# Substitutions in a nanobody against a carrier domain-containing protein

Target, a carrier domain-containing protein from Actinomycetes: MTTTTPLVEQLRALPRPERRSRVEELARTEFRTALLMSEDEDVPLDQNYFDLGLTSLRVTEIKQRLEAQLGCAIDTAVLFAVPTLGRLVEYLQNEILPKLTGEATAAQPKAASTVPAGRKALVTDLLNDLYKD

Starting nanobody, numbered sequentially along the chain: QVQLVESGGGLVQAGGSLRLSCAASGITLEEARNAWYRQDPGKQRALVARILLRTGTQYDDSVKGRFTISRDNAKNTVHLQMNSLKPEDTAVYYCNAADLEEQKSYWGQGTQVTVSS

The two are predicted to dock like this:
């Protein structure tokens, strides 16, 4: 069940790069707090957070707080199968955020998907033709 | 009543070495996450080195290769070996033990390290 929250309204109002950064910082803040780290301390993205000292209970609490803020369910397996902050951030940015903002349909065209057969020019040149406005 | 007592600070010339020690009572350091932080005037405490709860260590980039954190479980002490000291290493150094099950963090009173040119 997906519910629109104040955070989701803020995300919808942001440009895509800022949406991704906001979601990353949301997750980082939850982990810094649970790990008794300082506000500016960098939580390692690729370190197993159980090695950093989290328990299953604390991870479940983080999941619940993120779900409340995002207004949707988070797959429990993401938090426990590869238990790193980096995997969670990737999941939130690539699986959850598009559902909350509807941006998946806008992300489909890559430069390569629109290249005519007779013009195998540099991808950069083709991309400039598509986005010159 | 958890107590952490740092020792081993002092005045040393650049290029010198110091070994900081932190003796703990009321907590078993092996069961906690142990760290050394530093504090400069007007700033928040910053991580210098940490022993992870399960495996591994972390170091601030500025001290990698010069500082080594270690723990003596028999004496319930954690140490910071500080080699090739620089004037910018001058700070108050704090021992930290974090009990993540109880969500409590414990700090010593700090020990001054002063590195002269």
């Amino acid at each position: 069940m997906t519910t629109t929250t104040p955070l989701v309204e803020q995300l919808r109002a942001l440009p895509r790069p800022e949406r991704r950064s906001r979601v990353e910082e949301l997750a980082r803040t939850e982990f810094r707090t649970a790990l008794l780290m300082s506000e500016d301390e960098d939580v390692p993205l690729d370190q197993n957070y159980f090695d950093l000292g989290l328990t299953s209970l604390r991870v479940t609490e983080i999941k619940q707080r993120l779900e409340a803020q995002l207004g949707c369910a988070i797959d429990t397996a993401v938090l426990f199968a590869v238990p790193t902050l980096g995997r969670l951030v990737e999941y939130l940015q690539n699986e959850i955020l598009p559902k909350l903002t509807g941006e998946a349909t806008a992300a489909q065209p890559k430069a390569a998907s629109t290249v005519p057969a007779g013009r195998k020019a540099l991808v950069t040149d083709l991309l400039n033709d598509l986005y010159k406005d | 009543q958890v107590q952490l007592v740092e020792s081993g600070g002092g005045l040393v010339q650049a290029g010198g070495s110091l070994r900081l020690s932190c003796a703990a009572s009321g907590i078993t350091l092996e069961e906690a996450r142990n760290a050394w932080y530093r504090q400069d005037p007007g700033k928040q405490r910053a991580l210098v080195a940490r022993i992870l709860l399960r495996t591994g260590t972390q170091y601030d980039d500025s001290v990698k290769g010069r500082f080594t954190i270690s723990r003596d479980n028999a004496k319930n002490t954690v140490h910071l070996q500080m080699n090739s000291l620089k004037p910018e290493d001058t700070a108050v150094y704090y021992c930290n033990a974090a009990d993540l099950e109880e969500q409590k963090s414990y700090w010593g009173q700090g020990t001054q390290v002063t590195v002269s040119s």

All structures and changes in binding described here come from prediction, not measurement.

## p.Arg54Asn

What happens when CDR2's Arg54 becomes asparagine? The substitution is predicted to strengthen binding and enters the parent sequence. Arginine lies against the target's Phe50 and Asp51, whereas asparagine leaves Phe50 and hydrogen-bonds to Asp51. The pose also shifts, bringing binder Leu52 against Asp51, so the gain may owe as much to repositioning as to the new bond.

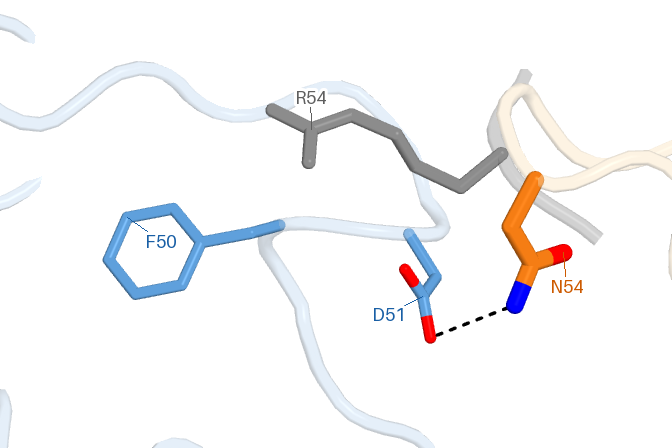
Close-up of p.Arg54Asn with target Phe50 and Asp51, showing the old side chain in gray, the new in orange and target residues in blue. Throughout, dashed lines are the polar contacts of just the one model drawn; the text goes by what most predictions agree on, which may be fewer bonds.

## p.Gly56Phe

How does phenylalanine fare in place of CDR2's Gly56? Predicted affinity is lower, and glycine stays. Neither residue makes lasting contact with the target, so contacts do not explain the loss. The loop may miss glycine's flexibility in this setting.

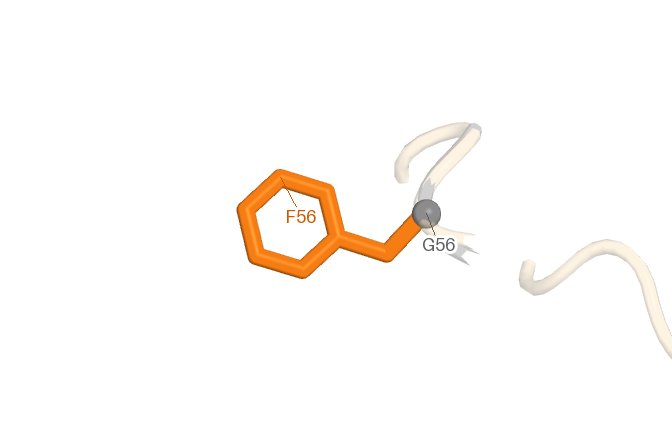
Close-up of p.Gly56Phe, with no target residue near enough to draw.

## p.Lys104Arg

Does exchanging CDR3's Lys104 for arginine matter? The variant scores level with the parent sequence, which keeps lysine. Both side chains are long and positively charged, and both only graze target Leu36.

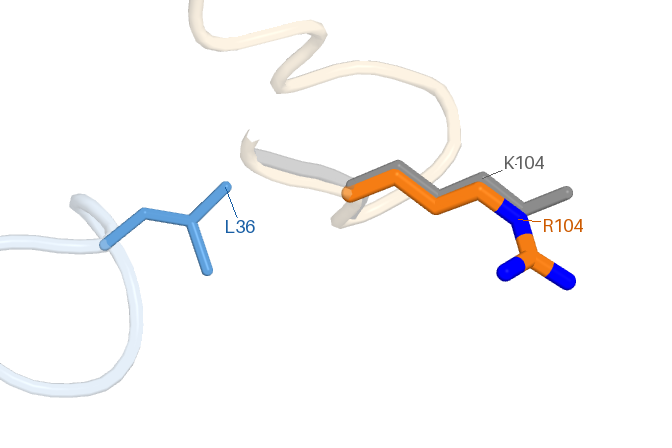
Close-up of p.Lys104Arg with target Leu36.

## p.Leu52Phe

What does an aromatic ring do at CDR2 position 52? The modelled interaction gets stronger, and Phe52 joins the parent sequence. Leucine rests against the target's Asp51 and Leu52. Phenylalanine keeps the latter and reaches Met37 and Pro44, probably covering this nonpolar patch more fully.

Hydrogen bonds rearrange too. Binder Arg33 switches from the backbone of target Leu52 to that of Leu36, and binder Gln58 bonds to the backbone of target Asp42. Binder Asn54 trades its side-chain bond to target Asp51 for the backbone bond previously made by binder Leu53.

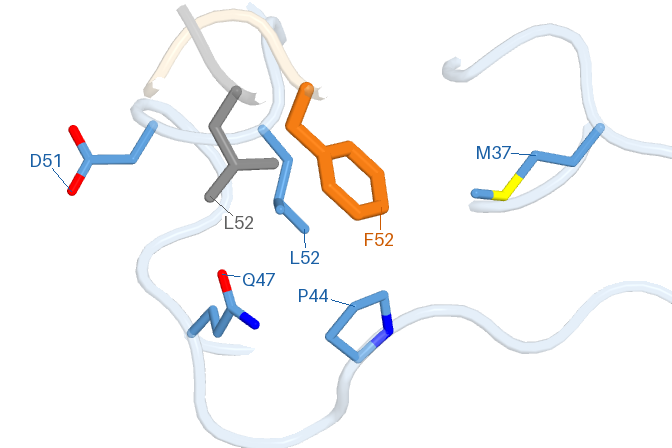
Close-up of p.Leu52Phe with target Met37, Pro44, Gln47, Asp51 and Leu52.

## p.Arg33Ile

What follows from replacing CDR1's Arg33 with isoleucine? Predicted affinity is about the same, so arginine remains. Isoleucine cannot reproduce arginine's hydrogen bonds to the target backbone at Leu35 and Leu36, and only brushes target Leu35 and Leu52. Binder residues 53 to 55 gain hydrogen bonds to the target backbone at Phe50 through Leu52, which may compensate.

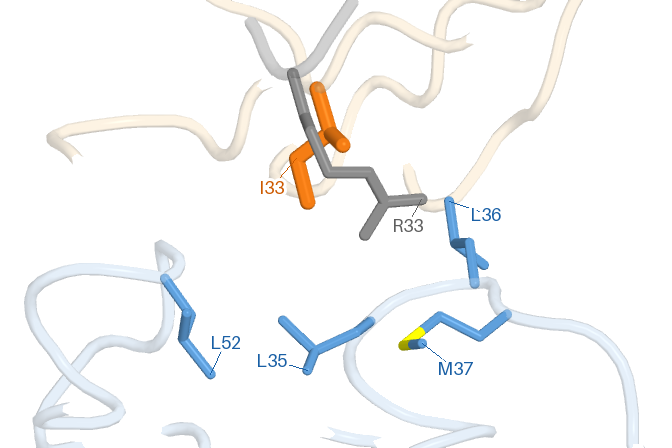
Close-up of p.Arg33Ile with target Leu35, Leu36, Met37 and Leu52.

## p.Leu100Ile

Does side-chain branching matter at CDR3's Leu100? With isoleucine, the modelled interaction is essentially unchanged, and leucine is retained. Both isomers nestle against the target's Leu35, Leu36 and Gly53, suggesting that either hydrophobic shape fits.

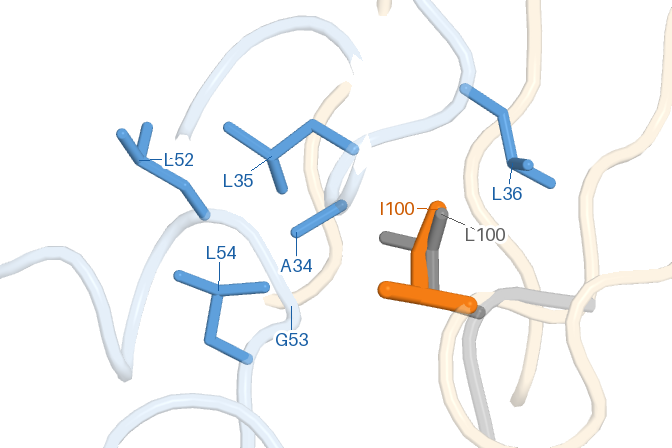
Close-up of p.Leu100Ile with target Ala34, Leu35, Leu36, Leu52, Gly53 and Leu54.

## p.Ser105Asn

What if CDR3's Ser105 grows into asparagine? This step scores on a par with the parent sequence and is not kept. Serine skims target Leu36 and asparagine meets it more fully, but a polar amide probably gains little against leucine.

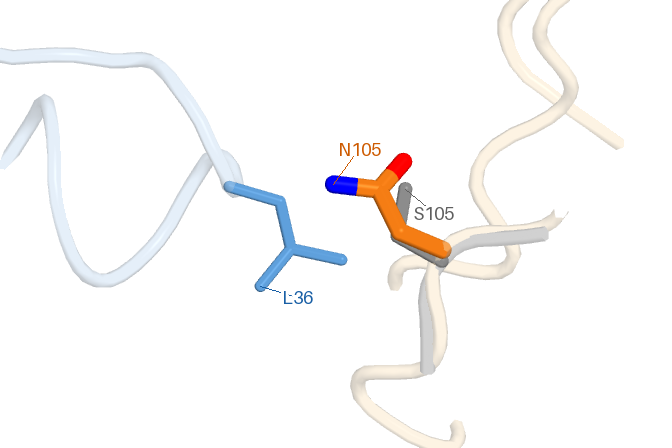
Close-up of p.Ser105Asn with target Leu36.

## p.Leu100Asn

How does asparagine compare with leucine at CDR3 position 100? It is predicted to diminish binding, so leucine stays. Asparagine still touches the target's Leu35 and Gly53 and hydrogen-bonds to the Ala34 backbone, but gives up Leu36. Binder Arg33 gains contact with target Leu35, yet loses its bond to Leu36, while binder Asn54 loses its bond to target Asp51. Since isoleucine is tolerated, the likely lesson is that a new hydrogen bond does not repay lost hydrophobic contact here.

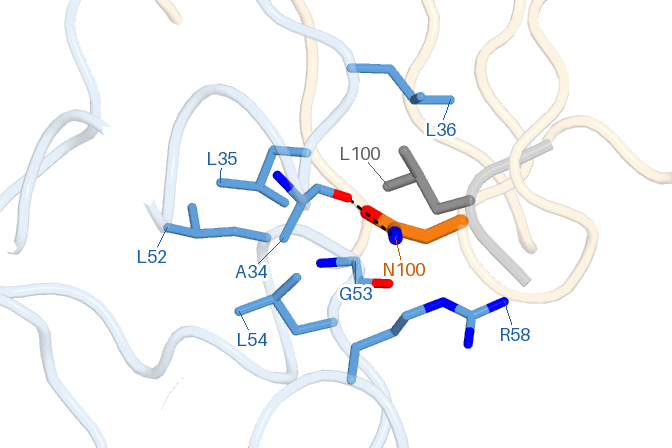
Close-up of p.Leu100Asn with target Ala34, Leu35, Leu36, Leu52, Gly53, Leu54 and Arg58.

## p.Leu53Gln

What is the effect of glutamine at CDR2's Leu53? Predicted binding hardly moves, and the parent sequence stands. Leucine sits against target Gly53, while glutamine only lightly touches target Asp51, Leu52 and Gly53. Binder Asn54 also loses its backbone bond to Asp51. The contacts do not explain why these losses cost so little.

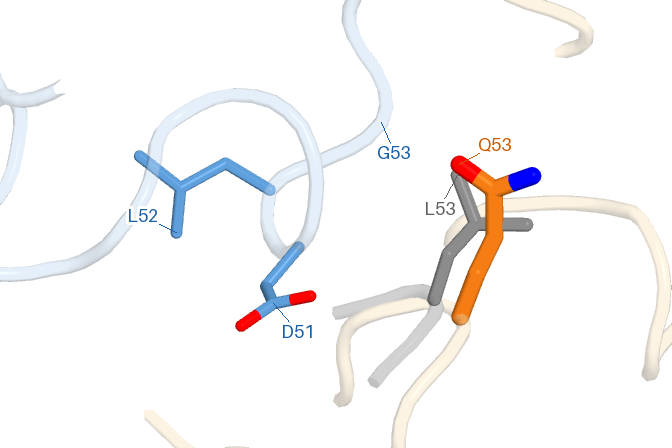
Close-up of p.Leu53Gln with target Asp51, Leu52 and Gly53.

## p.Phe52Ile + p.Asn54Lys

How do isoleucine at 52 and lysine at 54 fare together in CDR2? The pair scores far below the parent sequence and is dropped. Isoleucine keeps target Leu52 but loses Met37 and Pro44. Lysine stays beside target Asp51 without asparagine's backbone bond, and binder Arg33 and Gln58 lose bonds to target Leu36 and Asp42. Uncovering the nonpolar patch is a plausible cause, though the substitutions' effects cannot be separated.

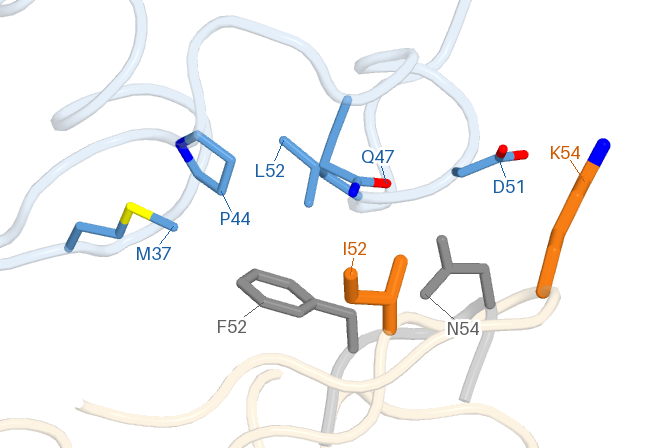
Close-up of p.Phe52Ile + p.Asn54Lys with target Met37, Pro44, Gln47, Asp51 and Leu52.

## p.Phe52Leu + p.Gln58Lys

What if CDR2 regains Leu52 and takes lysine at 58? Predicted affinity is much lower, and neither is adopted. Leucine holds none of phenylalanine's contacts steadily. Lysine merely brushes target Asp42, without glutamine's hydrogen bond, and binder Asn54 loses its backbone bond to target Asp51. The earlier comparison of leucine with phenylalanine suggests that the reversion contributes, but lysine's share is unknown.

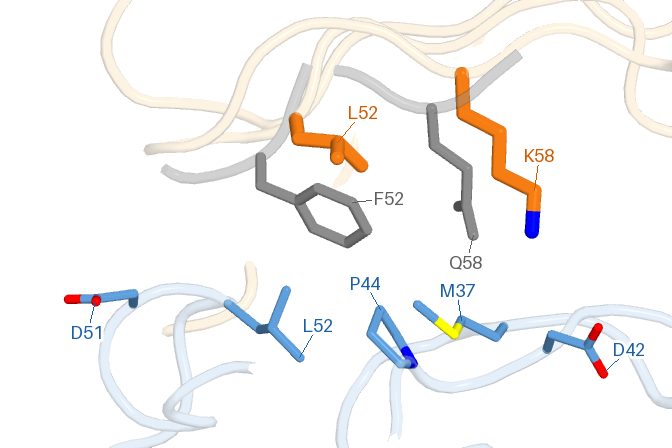
Close-up of p.Phe52Leu + p.Gln58Lys with target Met37, Asp42, Pro44, Asp51 and Leu52.

## p.Arg50Leu + p.Leu100Thr

What comes of pairing leucine at CDR2's Arg50 with threonine at CDR3's Leu100? Together they are predicted to weaken binding sharply, so both are discarded. Uncharged leucine forfeits arginine's salt bridge to target Glu41 and most of its contact with Met37. Threonine still touches target Leu35 and Leu36 and hydrogen-bonds to the Gly53 backbone, while binder Ala98 gains contact with Leu36. Both the missing charge pair and the smaller, more polar residue at 100 could contribute.

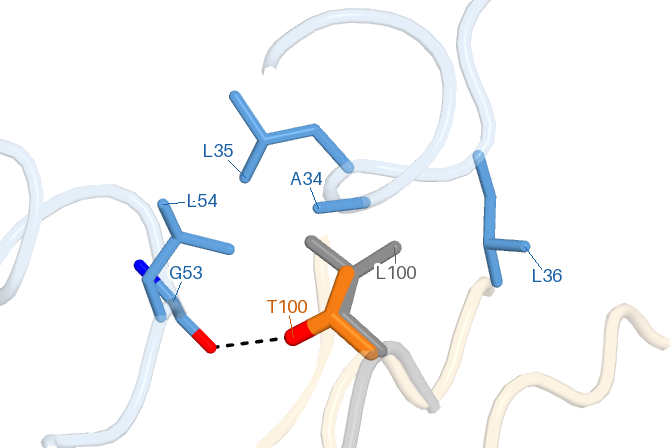
Close-up of p.Leu100Thr with target Ala34, Leu35, Leu36, Gly53 and Leu54, with the old binder overlaid on the new pose.

## p.Leu53Arg + p.Ser105Tyr

How does the nanobody respond to arginine at CDR2 position 53 and tyrosine at CDR3 position 105? The modelled interaction gets much weaker, leaving the parent sequence in place. Arginine touches target Gly53 as leucine does, and tyrosine meets target Leu36 more fully than serine. These contacts explain neither the drop nor which substitution causes it.

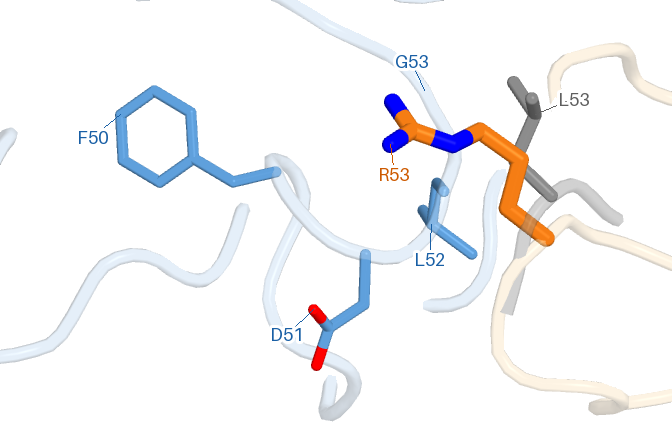
Close-up of p.Leu53Arg with target Phe50, Asp51, Leu52 and Gly53.

## p.Asn54Tyr

What does tyrosine do in place of CDR2's Asn54? Predicted affinity stays much the same, and asparagine is kept. Both residues lie against target Asp51 and bond to it backbone to backbone, and binder Thr55 now touches it too. A main-chain bond needs no particular side chain, which may explain the tolerance.

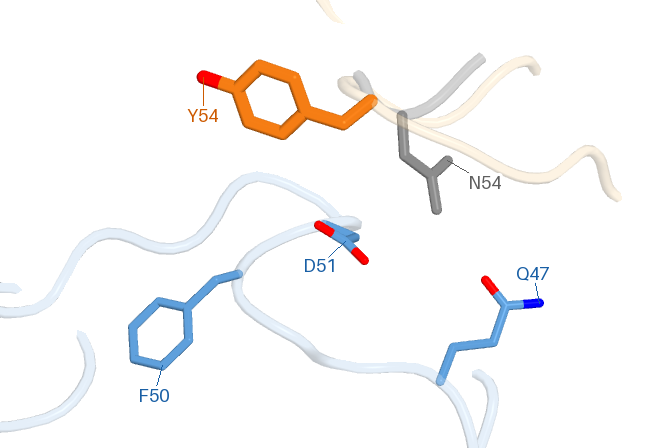
Close-up of p.Asn54Tyr with target Gln47, Phe50 and Asp51.

## p.Arg33Lys

Does lysine differ from arginine at CDR1 position 33? The variant scores about even with the parent sequence and is set aside. Lysine keeps the hydrogen bond to the target's Leu35 backbone but not to Leu36, which binder Ala98 now touches. As with isoleucine, arginine's bonds appear replaceable.

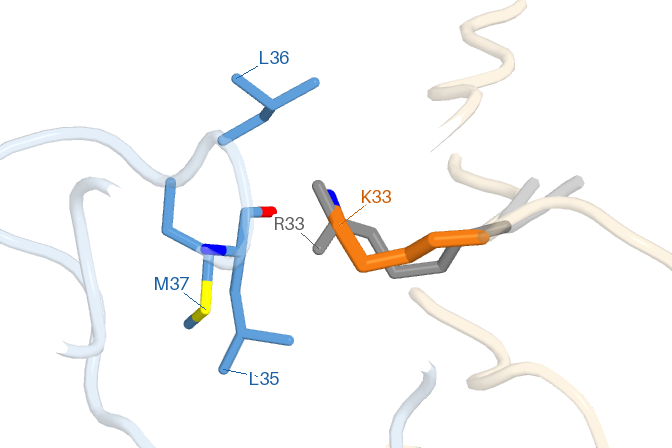
Close-up of p.Arg33Lys with target Leu35, Leu36 and Met37.

## p.Phe52Arg + p.Leu100Gly

What results from arginine at CDR2 position 52 with glycine at CDR3 position 100? Predicted affinity falls far below that of the parent sequence, which is retained. The complex cannot be modelled reliably, so the new contacts are unknown. Removing the hydrophobic side chains that cover target Met37, Pro44 and Leu52 on one side and Leu35 and Leu36 on the other plausibly leaves too little to hold the nanobody.

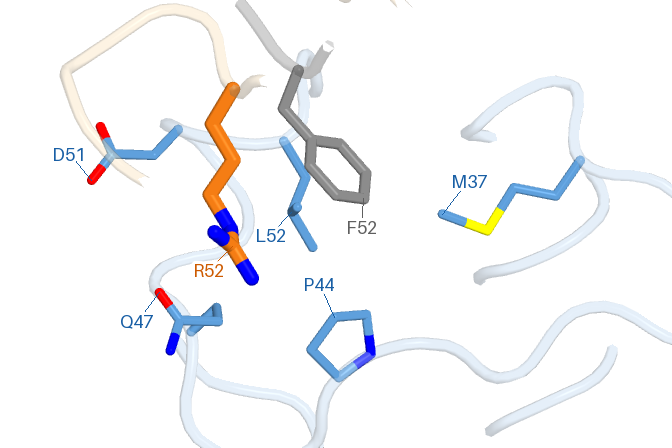
Close-up of p.Phe52Arg with target Met37, Pro44, Gln47, Asp51 and Leu52.

## p.Arg33Met + p.Gly56Phe

How does methionine at CDR1 position 33 combine with phenylalanine at CDR2 position 56? The pair is predicted to boost binding, and both are carried forward. Methionine replaces arginine's hydrogen bonds with nonpolar contact against target Leu35. Phe56 reaches target Pro44 and Gln47, where glycine has no steady contact. Binder Asn54 and Ala98 also gain contact with target Leu52 and Leu36, respectively.

Earlier, p.Gly56Phe found no partner and lowered predicted affinity. Phe52, Met33 or both may now position its ring differently, but neither substitution is tested alone in this parent sequence, so neither can take sole credit.

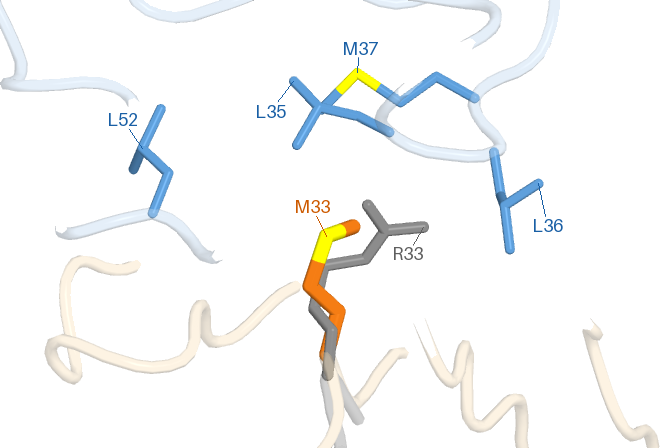
Close-up of p.Arg33Met with target Leu35, Leu36, Met37 and Leu52.

## What this target wants from a binder

The best design carries p.Arg33Met + p.Leu52Phe + p.Arg54Asn + p.Gly56Phe. It scores far above the starting nanobody, and its interface is modelled with confidence.

Final sequence: QVQLVESGGGLVQAGGSLRLSCAASGITLEEAMNAWYRQDPGKQRALVARIFLNTFTQYDDSVKGRFTISRDNAKNTVHLQMNSLKPEDTAVYYCNAADLEEQKSYWGQGTQVTVSS

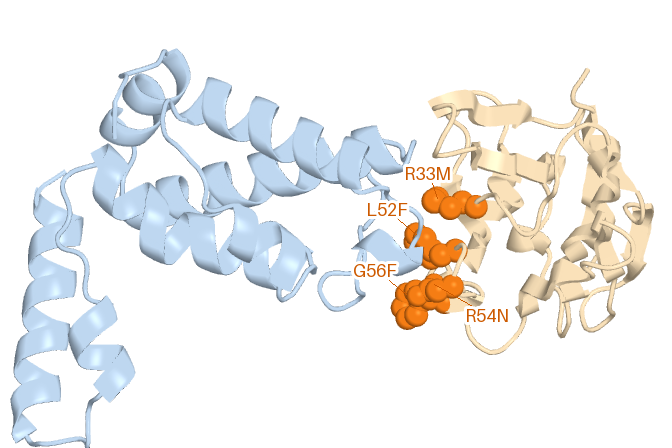
The final complex, with the target in pale blue, the binder in pale orange and side chains that differ from the start as orange spheres.

The predictions favor hydrophobic coverage of two target patches. Binder position 52 does best with phenylalanine against Met37, Pro44 and Leu52, while position 100 suits leucine or isoleucine against Leu35, Leu36 and Gly53. Met33 and Phe56, introduced together, extend that coverage.

Polar contacts surround these patches in the model. Binder Arg50 and framework Tyr37 engage target Glu41, and binder Gln58, Glu101 and Gln103 hydrogen-bond to target Asp42, Arg58 and Ala34, respectively, though none is tested alone. Position 54 accepts asparagine or tyrosine beside target Asp51, and positions 33, 53, 104 and 105 tolerate the single substitutions tried.

The predictions argue against smaller or polar residues at 52 and 100. They also suggest caution over removing Arg50 or Gln58, or combining Arg53 with Tyr105, although that evidence comes only from paired substitutions.